Student: The target is a cohesin domain-containing protein from Myxococcota. All structures and binding effects here come from computation, not from measurement.
Target sequence: MRAVLVLSLLLGALGCDGPGGVDAGRDAAGAMPTVELGTGTSAFEPIPETGAELELVMGPQGGFHVFVTARIEDLDVEDMLIRYAAHDAATGELVGHEATYVTDSTRLARDGTGWVRAGDFVILHDSSPDTVRGRVLEISVHVEEASGALSADDSRVVTIVDNVGG
Starting binder sequence: MKFLELLKASGDLEKIFEENPEIAEKFEEFLEKWATPELVEQFEKLVEKGSEDEVAIKSLINMFQNFVTNFLQ

Predicted starting complex, target first:
């Protein structure tokens, strides 16, 4: 048995940690980021996973929108990208303009271990309540750290209702 | 305007007005046309009592910023 070969094998087995691999922070002990899509304007209001309705609101230019909120856990919120979208639940067609923001802790409210983003809305393409009332949409949220390393998504299937003052 | 004076005293809106001086005079129009009456009422209660619920304050700030972004671009 060659002593140099045996020593090289032992050192190789003990020292095989690549310099970049063990510090990547991708082991199973890391917390998984989450986001929850909600509604409301003065608080985060959960959206039920079934039978959910969102109220239609008329915007200043005669368009229509819905209010959305998000609750974020286990993500670096500094310079965080947040994106909302609405798609027709049956066809997958984009029904509104994607709303994209870069936010941070000065624009979020602390909520226990997480953060709440409120005051956002999704503008729908429809210009008449008759074409949007009763529509079934998938509303989605995506959040992503400034580095792009971690992200989370959520969605809800909702029926659009026109119950606000007529 | 009492409501506008209360919002300016909050400090968060002061930063928005400093960054967007041309829209400060539109703030009353924004409140009338965009902010829900419920949101405005909740904010006034929070300012009167001191801020205990950051969600309502941050919502109003974000909604106003979103109004600026989507209306005044």
């Amino acid at each position: 048995m060659r002593a140099v070969l045996v020593l090289s094998l032992l050192l190789g087995a003990l020292g095989c940690d690549g310099p970049g691999g063990v510090d990547a922070g991708r082991d199973a002990a890391g917390a998984m980021p989450t986001v929850e899509l909600g509604t409301g304007t003065s608080a985060f209001e959960p959206i039920p996973e079934t039978g959910a309705e969102l109220e239609l609101v008329m915007g200043p230019q005669g368009g229509f929108h819905v209010f959305v909120t998000a609750r974020i856990e286990d993500l670096d919120v500094e310079d965080m990208l947040i994106r909302y979208a609405a798609h027709d639940a049956a066809t997958g067609e984009l029904v509104g303009h994607e709303a994209t923001y870069v936010t941070d802790s000065t624009r979020l409210a602390r909520d226990g271990t997480g953060w709440v983003r409120a005051g956002d809305f999704v503008i729908l393409h429809d210009s008449s309540p008759d074409t949007v009332r009763g529509r079934v949409l998938e509303i989605s949220v995506h959040v992503e750290e400034a580095s792009g390393a971690l992200s989370a998504d959520d969605s809800r299937v909702v029926t659009i209702v026109d119950n606000v003052g007529g | 305007m009492k409501f506008l004076e209360l919002l300016k005293a909050s400090g968060d809106l002061e930063k928005i007005f400093e960054e967007n001086p041309e829209i400060a005079e539109k703030f009353e129009e924004f409140l009338e046309k965009w902010a829900t009456p419920e949101l405005v009422e909740q904010f006034e209660k929070l300012v009167e009592k001191g801020s205990e619920d950051e969600v309502a304050i941050k919502s109003l700030i974000n909604m106003f910023q979103n109004f600026v972004t989507n209306f005044l671009q």
Let me begin with helix 4 of the binder. Would you expect Leu39Ile to help this binder engage the target?

Tutor: No, predicted engagement seems unaffected. Leu39 rests on the target's Thr41 and Ser42, whereas Ile39 only grazes Met58 and Pro60. The binder's Phe71 also loses Gln61. The contacts don't explain why this costs nothing. The template stays as it is.

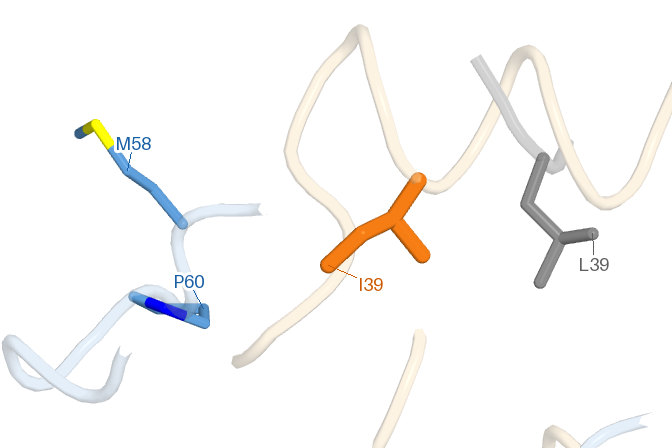
Leu39Ile near target residues Met58 and Pro60, with the old side chain in gray, the new one in orange and the target in blue. Here and below, any dashes link polar atoms that lie close in one sampled model; only those that persist from model to model count as bonds in the text.

Student: If we make Trp34Phe on helix 3 and Ala56Phe on helix 5 together, do we lose affinity?

Tutor: Yes, predicted affinity falls. Trp34 packs against the target's Pro60, His65 and Phe121; Phe34 keeps Pro60, adds Gly59 and loses the other two. Phe56 stays on Ser42, as Ala56 did. Nearby, the binder's Ser59 loses its hydrogen bond to the backbone of Gly119. The smaller ring at 34 may cover less, but this trial cannot say which mutation does the harm. The template is unchanged.

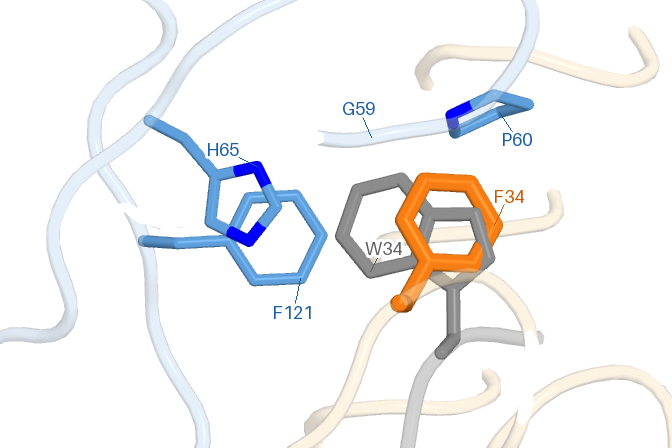
Trp34Phe, with target residues Gly59, Pro60, His65 and Phe121.

Student: Consider Thr36Ser, in the loop before helix 4. Does it raise, lower, or preserve binding to the target?

Tutor: It preserves it, according to the prediction. Thr36 packs on the target's Phe67, while Ser36 has only a light touch on Met58. The binder's pose shifts, and Phe71 loses Gln61. Nothing in the contacts shows what makes up for these losses. We keep the template.

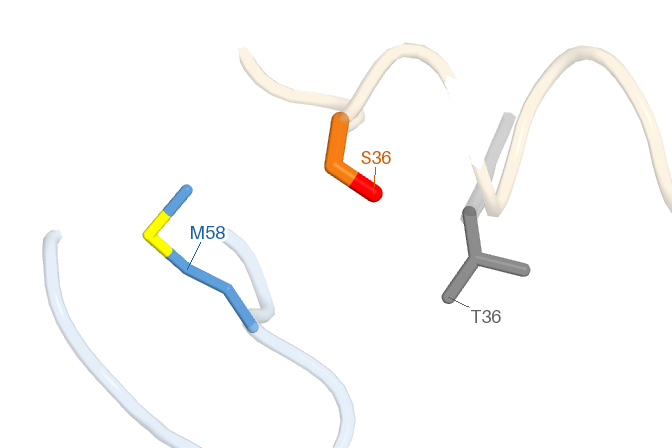
Thr36Ser, with target residue Met58.

Student: May I ask whether the Asn66Ile variant, on helix 5, binds the target less or more avidly than the template?

Tutor: Less avidly, by prediction. Asn66 packs on the target's Tyr101 and Phe121, and it hydrogen-bonds to Asp120 and to the backbone of Gly119. Ile66 keeps the packing but loses both hydrogen bonds, since its side chain is purely hydrocarbon. That is the likely reason, though the pose also shifts and the binder's Phe67 leaves Pro60. The template stays.

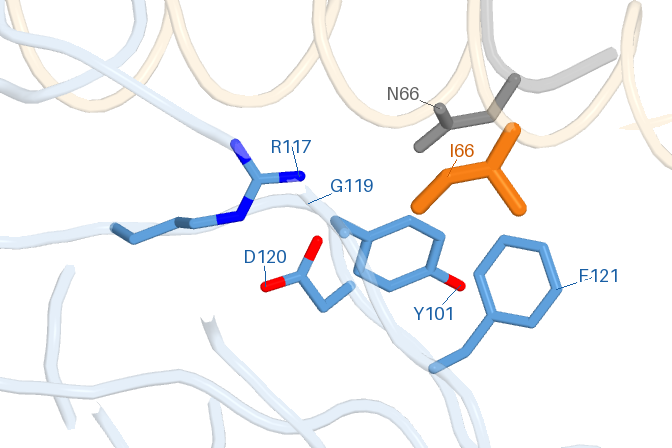
Asn66Ile, with target residues Tyr101, Arg117, Gly119, Asp120 and Phe121.

Student: Next door on helix 5, would you expect Gln65Glu to help this binder engage the target?

Tutor: Yes, it should help, the prediction says. Gln65 hardly meets the target's Arg107, but Glu65 forms a salt bridge with it. The binder's Lys49 also gains a hydrogen bond to the backbone of Ser42. Opposite charges at 65 and Arg107 probably account for much of the gain. Glu65 goes into the template.

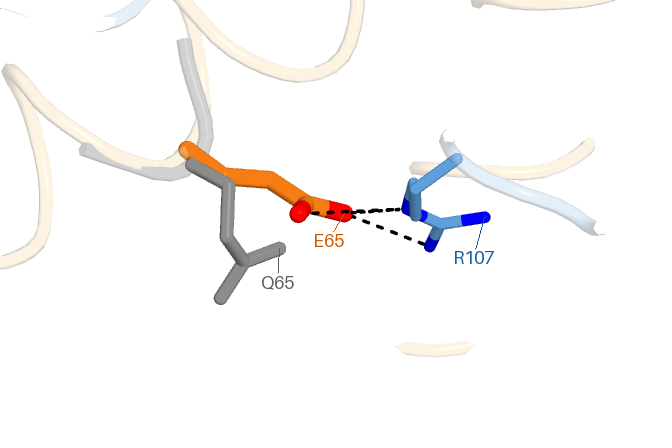
Gln65Glu, with target residue Arg107.

Student: If we make Val55Phe, also on helix 5, do we lose affinity?

Tutor: Yes, the model expects a loss. Val55 packs on the target's Ala43 and Ala109. Phe55 touches more: Ser42, Ala43, Ala109, Val116 and Ala118. Yet Lys49 loses its hydrogen bond to Ser42's backbone, and Glu54 loses Ala109. The larger ring may be disturbing its neighbors, so more contact isn't automatically better. The template is unchanged.

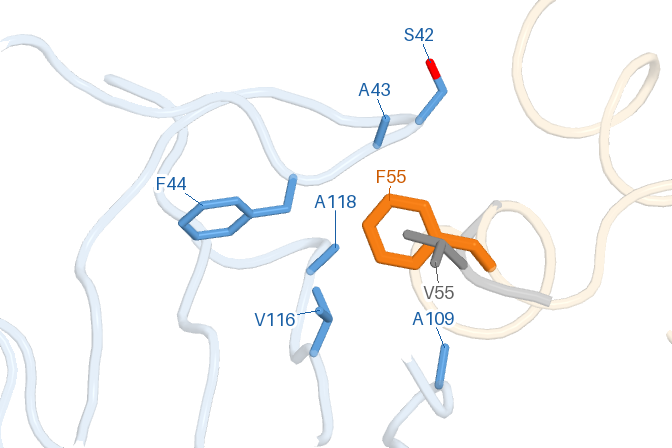
Val55Phe, with target residues Ser42, Ala43, Phe44, Ala109, Val116 and Ala118.

Student: Consider Ala56Lys, one position along. Does it raise, lower, or preserve binding?

Tutor: It lowers it, in the prediction. Ala56 merely brushes the target's Ser42, and Lys56 packs on it. But the pose shifts: the binder's Leu46 leaves Ser42, and Lys49 loses its hydrogen bonds to that residue's side chain and backbone. A long side chain here may crowd out partners that were already using Ser42. We keep the template.

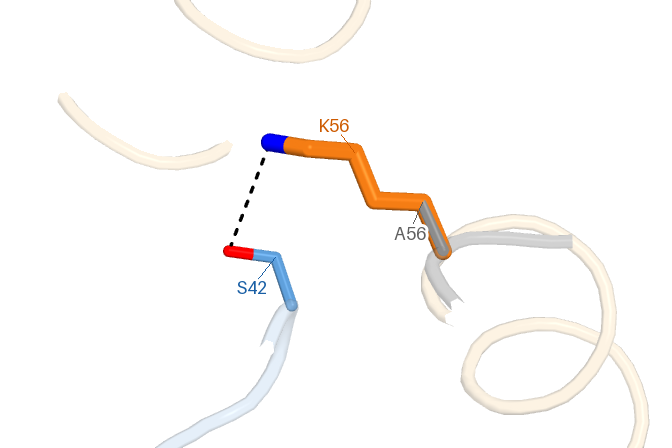
Ala56Lys, with target residue Ser42.

Student: May I ask whether a variant with both Ala9Gly and Thr36Ser binds less or more avidly than the template?

Tutor: More avidly, by prediction. Residue 9 has no steady contact with the target as Ala or as Gly. Thr36 only brushes Met58, while Ser36 packs on the target's Thr41 and hydrogen-bonds to it. The pose shifts, so the binder's Trp34 gains Met58 and Gly59 while Leu46 and Lys49 give up Ser42. Ser's small polar side chain seems to suit Thr41, but the trial doesn't separate the two mutations. Both join the template.

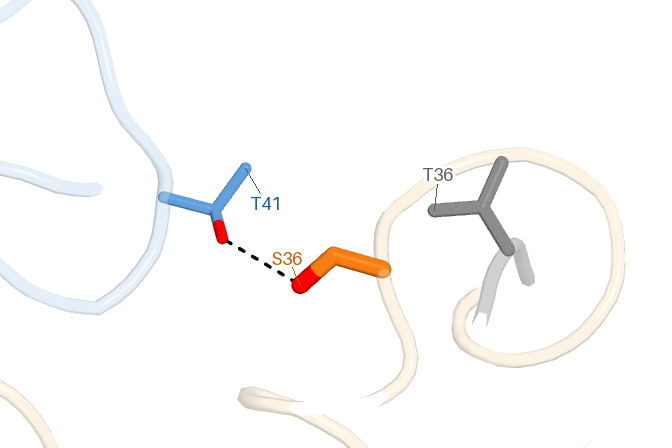
Thr36Ser, with target residue Thr41.

Student: On helix 5 again, would you expect Lys58Gln to help the binder engage the target?

Tutor: No, it should hinder engagement, and the predicted drop is large. Lys58 hydrogen-bonds to the backbone of the target's Ser105 and Leu108 and packs on Thr106, Arg107, Leu108 and Ala109. Gln58 keeps most of the packing but has just one backbone hydrogen bond, to Thr106. The pose shifts too, and Ser36 loses its bond to Thr41. Gln is shorter and uncharged, which may be why it cannot stand in for Lys. The template stays.

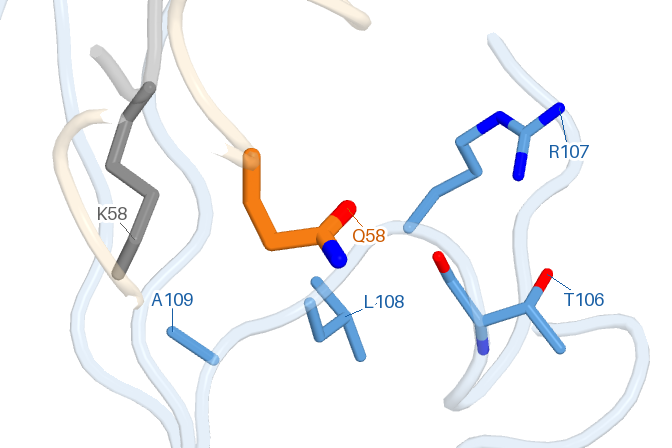
Lys58Gln, with target residues Thr106, Arg107, Leu108 and Ala109.

Student: If we make Asn62Trp, one turn further along helix 5, do we lose affinity?

Tutor: Yes, a great deal of it, by prediction. Asn62 hydrogen-bonds to the target's Arg117 and to the backbone of Arg107 and Ala118, and it packs on Arg107, Arg117 and Gly119. With Trp62 the model finds no placement it can trust, so there are no new contacts to read. Trp is much larger and lacks Asn's amide, a plausible reason. The template is unchanged.

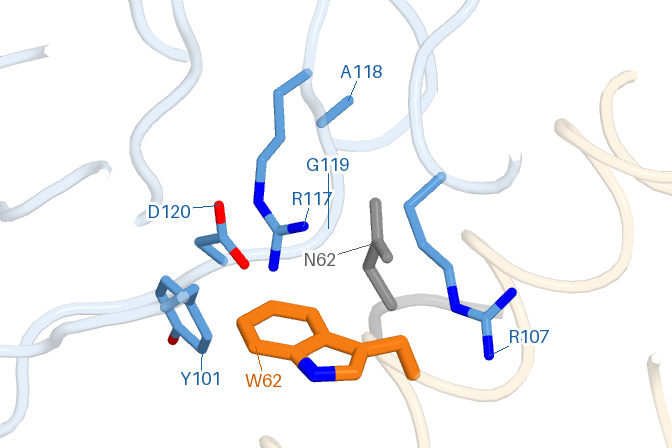
Asn62Trp laid onto the earlier design's pose, with target residues Tyr101, Arg107, Arg117, Ala118, Gly119 and Asp120.

Student: Consider Glu38Tyr on helix 4. Does it raise, lower, or preserve binding?

Tutor: The prediction is that it lowers it. Glu38 scarcely meets the target's Ser42, while Tyr38 packs on Glu55, Val57, Phe67 and Val164. The pose shifts to allow this, and the binder's Trp34 loses Met58 and Gly59 while Ser36 loses its hydrogen bond to Thr41. The new aromatic contacts apparently don't repay those losses. We keep the template.

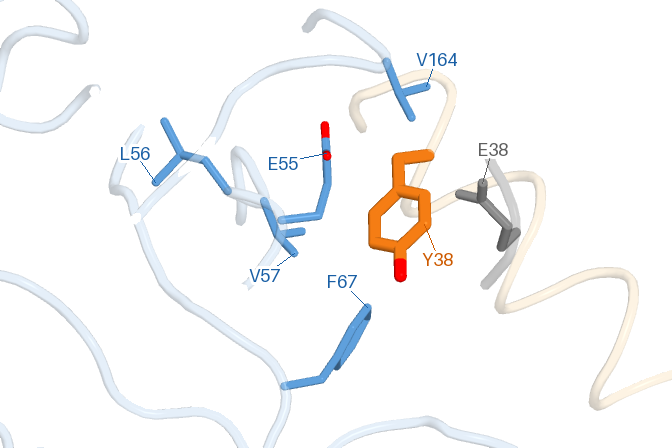
Glu38Tyr, with target residues Glu55, Leu56, Val57, Phe67 and Val164.

Student: Back at position 62, may I ask whether the Asn62Glu variant binds less or more avidly than the template?

Tutor: Far less avidly, in the prediction. The same Asn62 contacts are at stake, and again the model gives no dependable position for the new side chain. A negative charge might be expected to suit Arg117, but that evidently isn't enough. Glu, like Trp, lacks the neutral amide, which may be what this spot needs. The template stays.

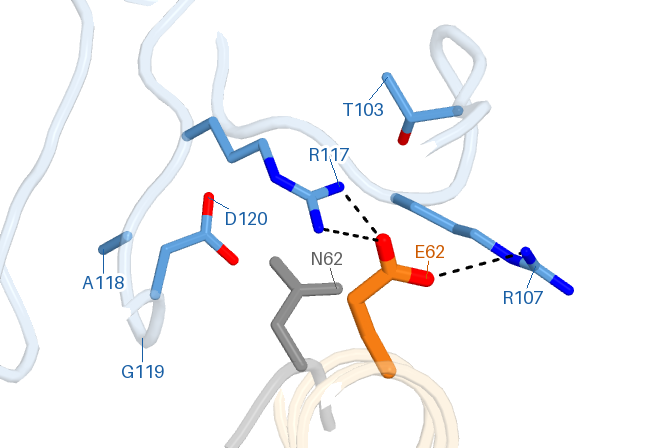
Asn62Glu, with target residues Thr103, Arg107, Arg117, Ala118, Gly119 and Asp120.

Student: Would you expect Val55Trp together with Glu65Lys to help the binder engage the target?

Tutor: No, the pair should hinder it badly, by prediction. Val55 packs on the target's Ala43 and Ala109, and Glu65 holds the salt bridge to Arg107. Neither replacement is placed reliably. Lys65 would bring a positive charge toward a positive Arg107, a likely problem, but the trial cannot divide the blame. The template is unchanged.

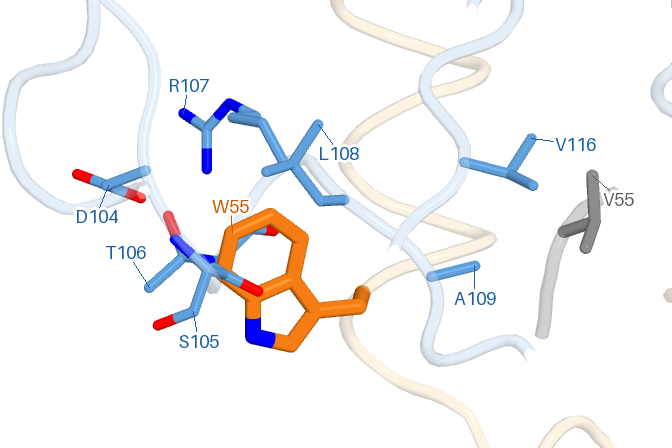
Val55Trp laid onto the earlier design's pose, with target residues Asp104, Ser105, Thr106, Arg107, Leu108, Ala109 and Val116.

Student: If we make Trp34Glu and Leu39Ile together, do we lose affinity?

Tutor: Yes, predicted affinity falls. Trp34 packs on the target's Met58, Gly59 and Pro60, and its backbone hydrogen-bonds to His65. Glu34 only skims Pro60 and Gln61. Leu39 gives up Thr41 and Ser42, leaving Ile39 with slight touches on Val57, Met58, Gly59 and His65. A charged side chain may be a poor replacement for Trp's packing, but the two effects aren't separated. The template stays.

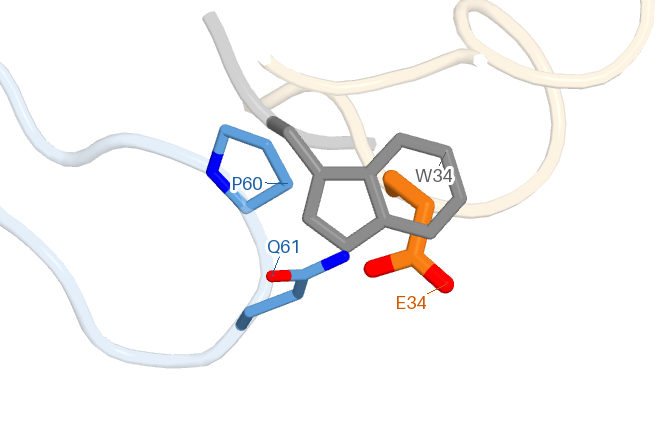
Trp34Glu, with target residues Pro60 and Gln61.

Student: Consider Leu39Val by itself. Does it raise, lower, or preserve binding?

Tutor: It lowers it, the model predicts. Leu39 packs on the target's Thr41 and Ser42, and Val39 merely grazes Met58, Gly59 and Pro60. The pose shifts, and the binder's Trp34 trades those same three residues for Gln61. Val is shorter than Leu, so it may not reach as well. We keep the template.

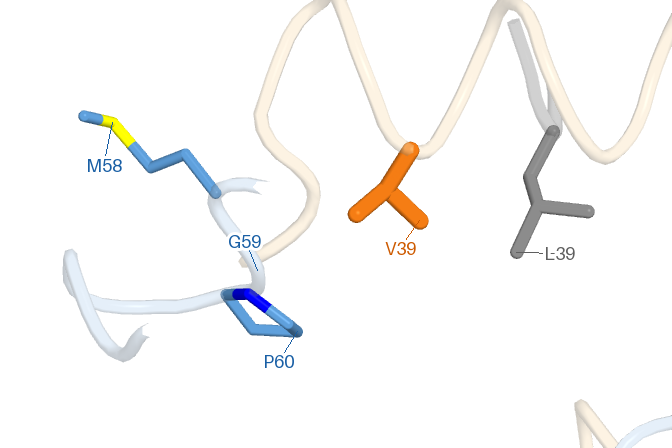
Leu39Val, with target residues Met58, Gly59 and Pro60.

Student: May I ask whether the Trp34Gln variant binds less or more avidly than the template?

Tutor: More avidly, by prediction. Trp34's packing on Met58, Gly59 and Pro60 goes, as does its backbone hydrogen bond to His65. In exchange, Gln34's side chain hydrogen-bonds to His65 and packs on Phe67, and the binder's Val55 gains Ser42. A neutral polar side chain seems to suit His65. Gln34 enters the template.

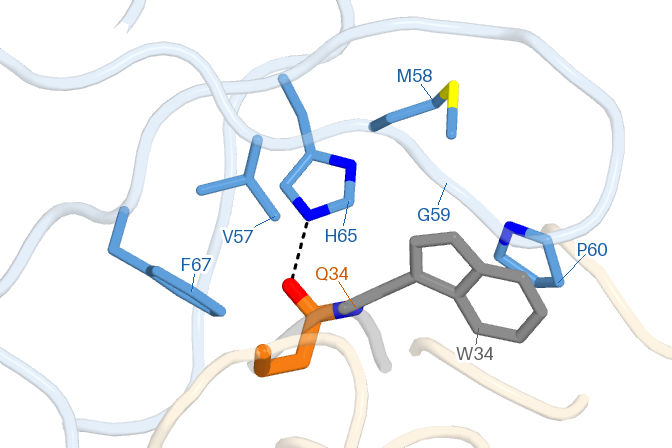
Trp34Gln, with target residues Val57, Met58, Gly59, Pro60, His65 and Phe67.

Student: Would you expect Val55Ile and Phe67Glu, both on helix 5, to help the binder engage the target?

Tutor: No, together they should hinder it severely, according to the prediction. Val55 packs on the target's Ser42, Ala43 and Ala109, while Phe67 has no steady contact in this template. The model cannot place either new side chain with confidence, so the contacts don't explain the drop or assign it to one mutation. The template is unchanged.

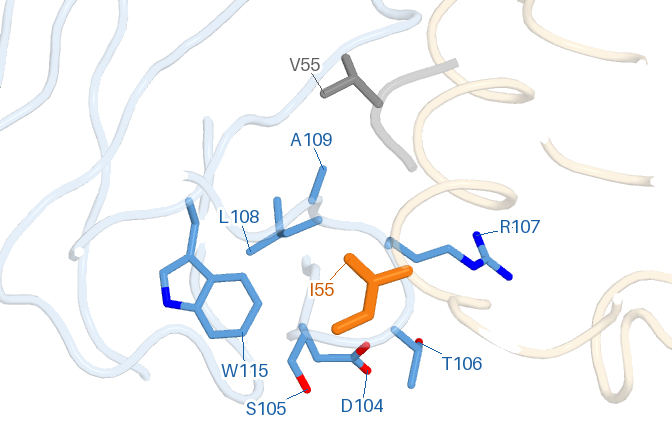
Val55Ile laid onto the earlier design's pose, with target residues Asp104, Ser105, Thr106, Arg107, Leu108, Ala109 and Trp115.

Student: If we make Ser36Thr, putting the original residue back, do we lose affinity?

Tutor: Yes, and the predicted loss is large. Ser36 hydrogen-bonds to the target's Thr41, and Thr36 has no steady contact at all. Both side chains carry a hydroxyl, so Thr's extra bulk may be what interferes. In this template, then, Ser36 matters in its own right, although the same exchange made no difference in the starting design. The template stays.

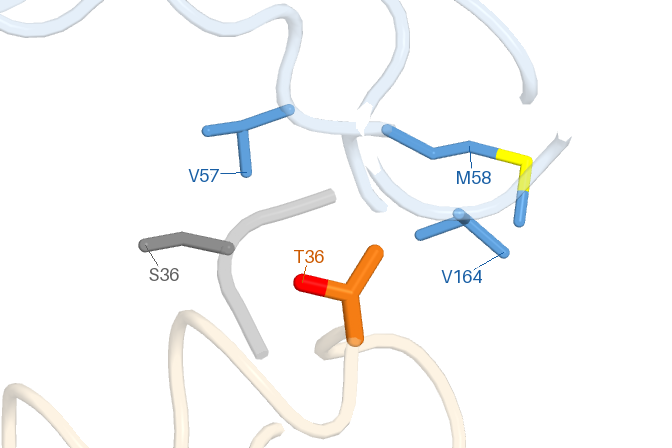
Ser36Thr, with target residues Val57, Met58 and Val164.

Student: Consider Phe67Glu alone. Does it raise, lower, or preserve binding?

Tutor: It lowers it sharply, by prediction. Glu67 does gain packing on the target's Pro60 and Phe121, but the binder's Gln34 loses both His65 and Phe67, and Leu39 loses Ser42. A charge beside nonpolar Pro60 and Phe121 is probably unfavorable. So this mutation is harmful without Val55Ile. The template is unchanged.

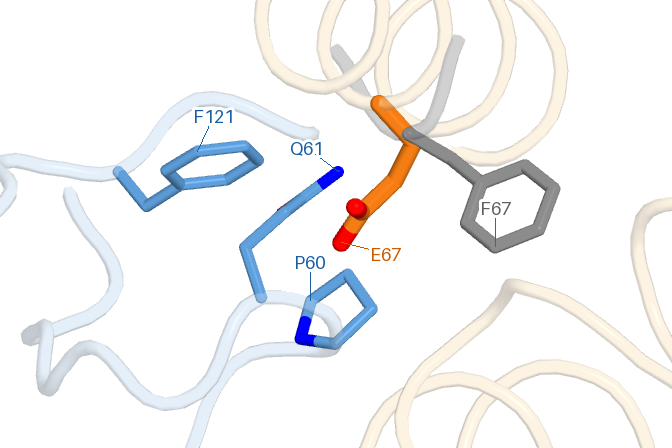
Phe67Glu, with target residues Pro60, Gln61 and Phe121.

Student: Which design is the overall best, then?

Tutor: The one carrying Ala9Gly, Trp34Gln, Thr36Ser and Gln65Glu. It is predicted to bind far better than the starting design.
Final binder sequence: MKFLELLKGSGDLEKIFEENPEIAEKFEEFLEKQASPELVEQFEKLVEKGSEDEVAIKSLINMFENFVTNFLQ

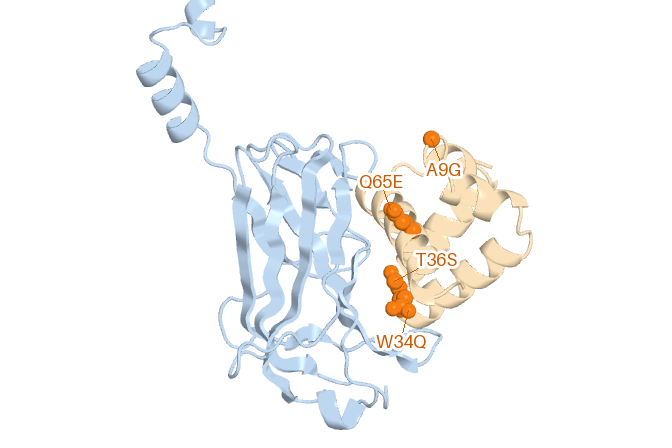
The whole final complex, with the target in pale blue, the binder in pale orange and the side chains that differ from the start as orange spheres.

Student: What does this target want from a binder?

Tutor: The predictions favor a polar helix 5 laid along the target's 105 to 109 and 117 to 121 stretches. Position 62 wants Asn's compact amide, position 58 a long, positive Lys, and position 66 a side chain that can hydrogen-bond as well as pack. Position 65 wants a negative charge facing Arg107. Ser59, Met63 and Phe71 also make contacts, but they were never varied.

Around that helix, the predictions favor Gln at 34 for His65 and a small Ser at 36 for Thr41. Leu at 39 is the safer choice: Val lowers binding, while Ile alone was neutral in the starting design.

Student: And what should I avoid?

Tutor: Avoid Phe at 55, where Val sits well; Trp and Ile also did badly there, but only alongside other mutations. Avoid Lys at 56, Tyr at 38 and Glu at 67. Several of these add contacts and are still predicted to bind worse, so ask what a new contact displaces before counting it as a gain.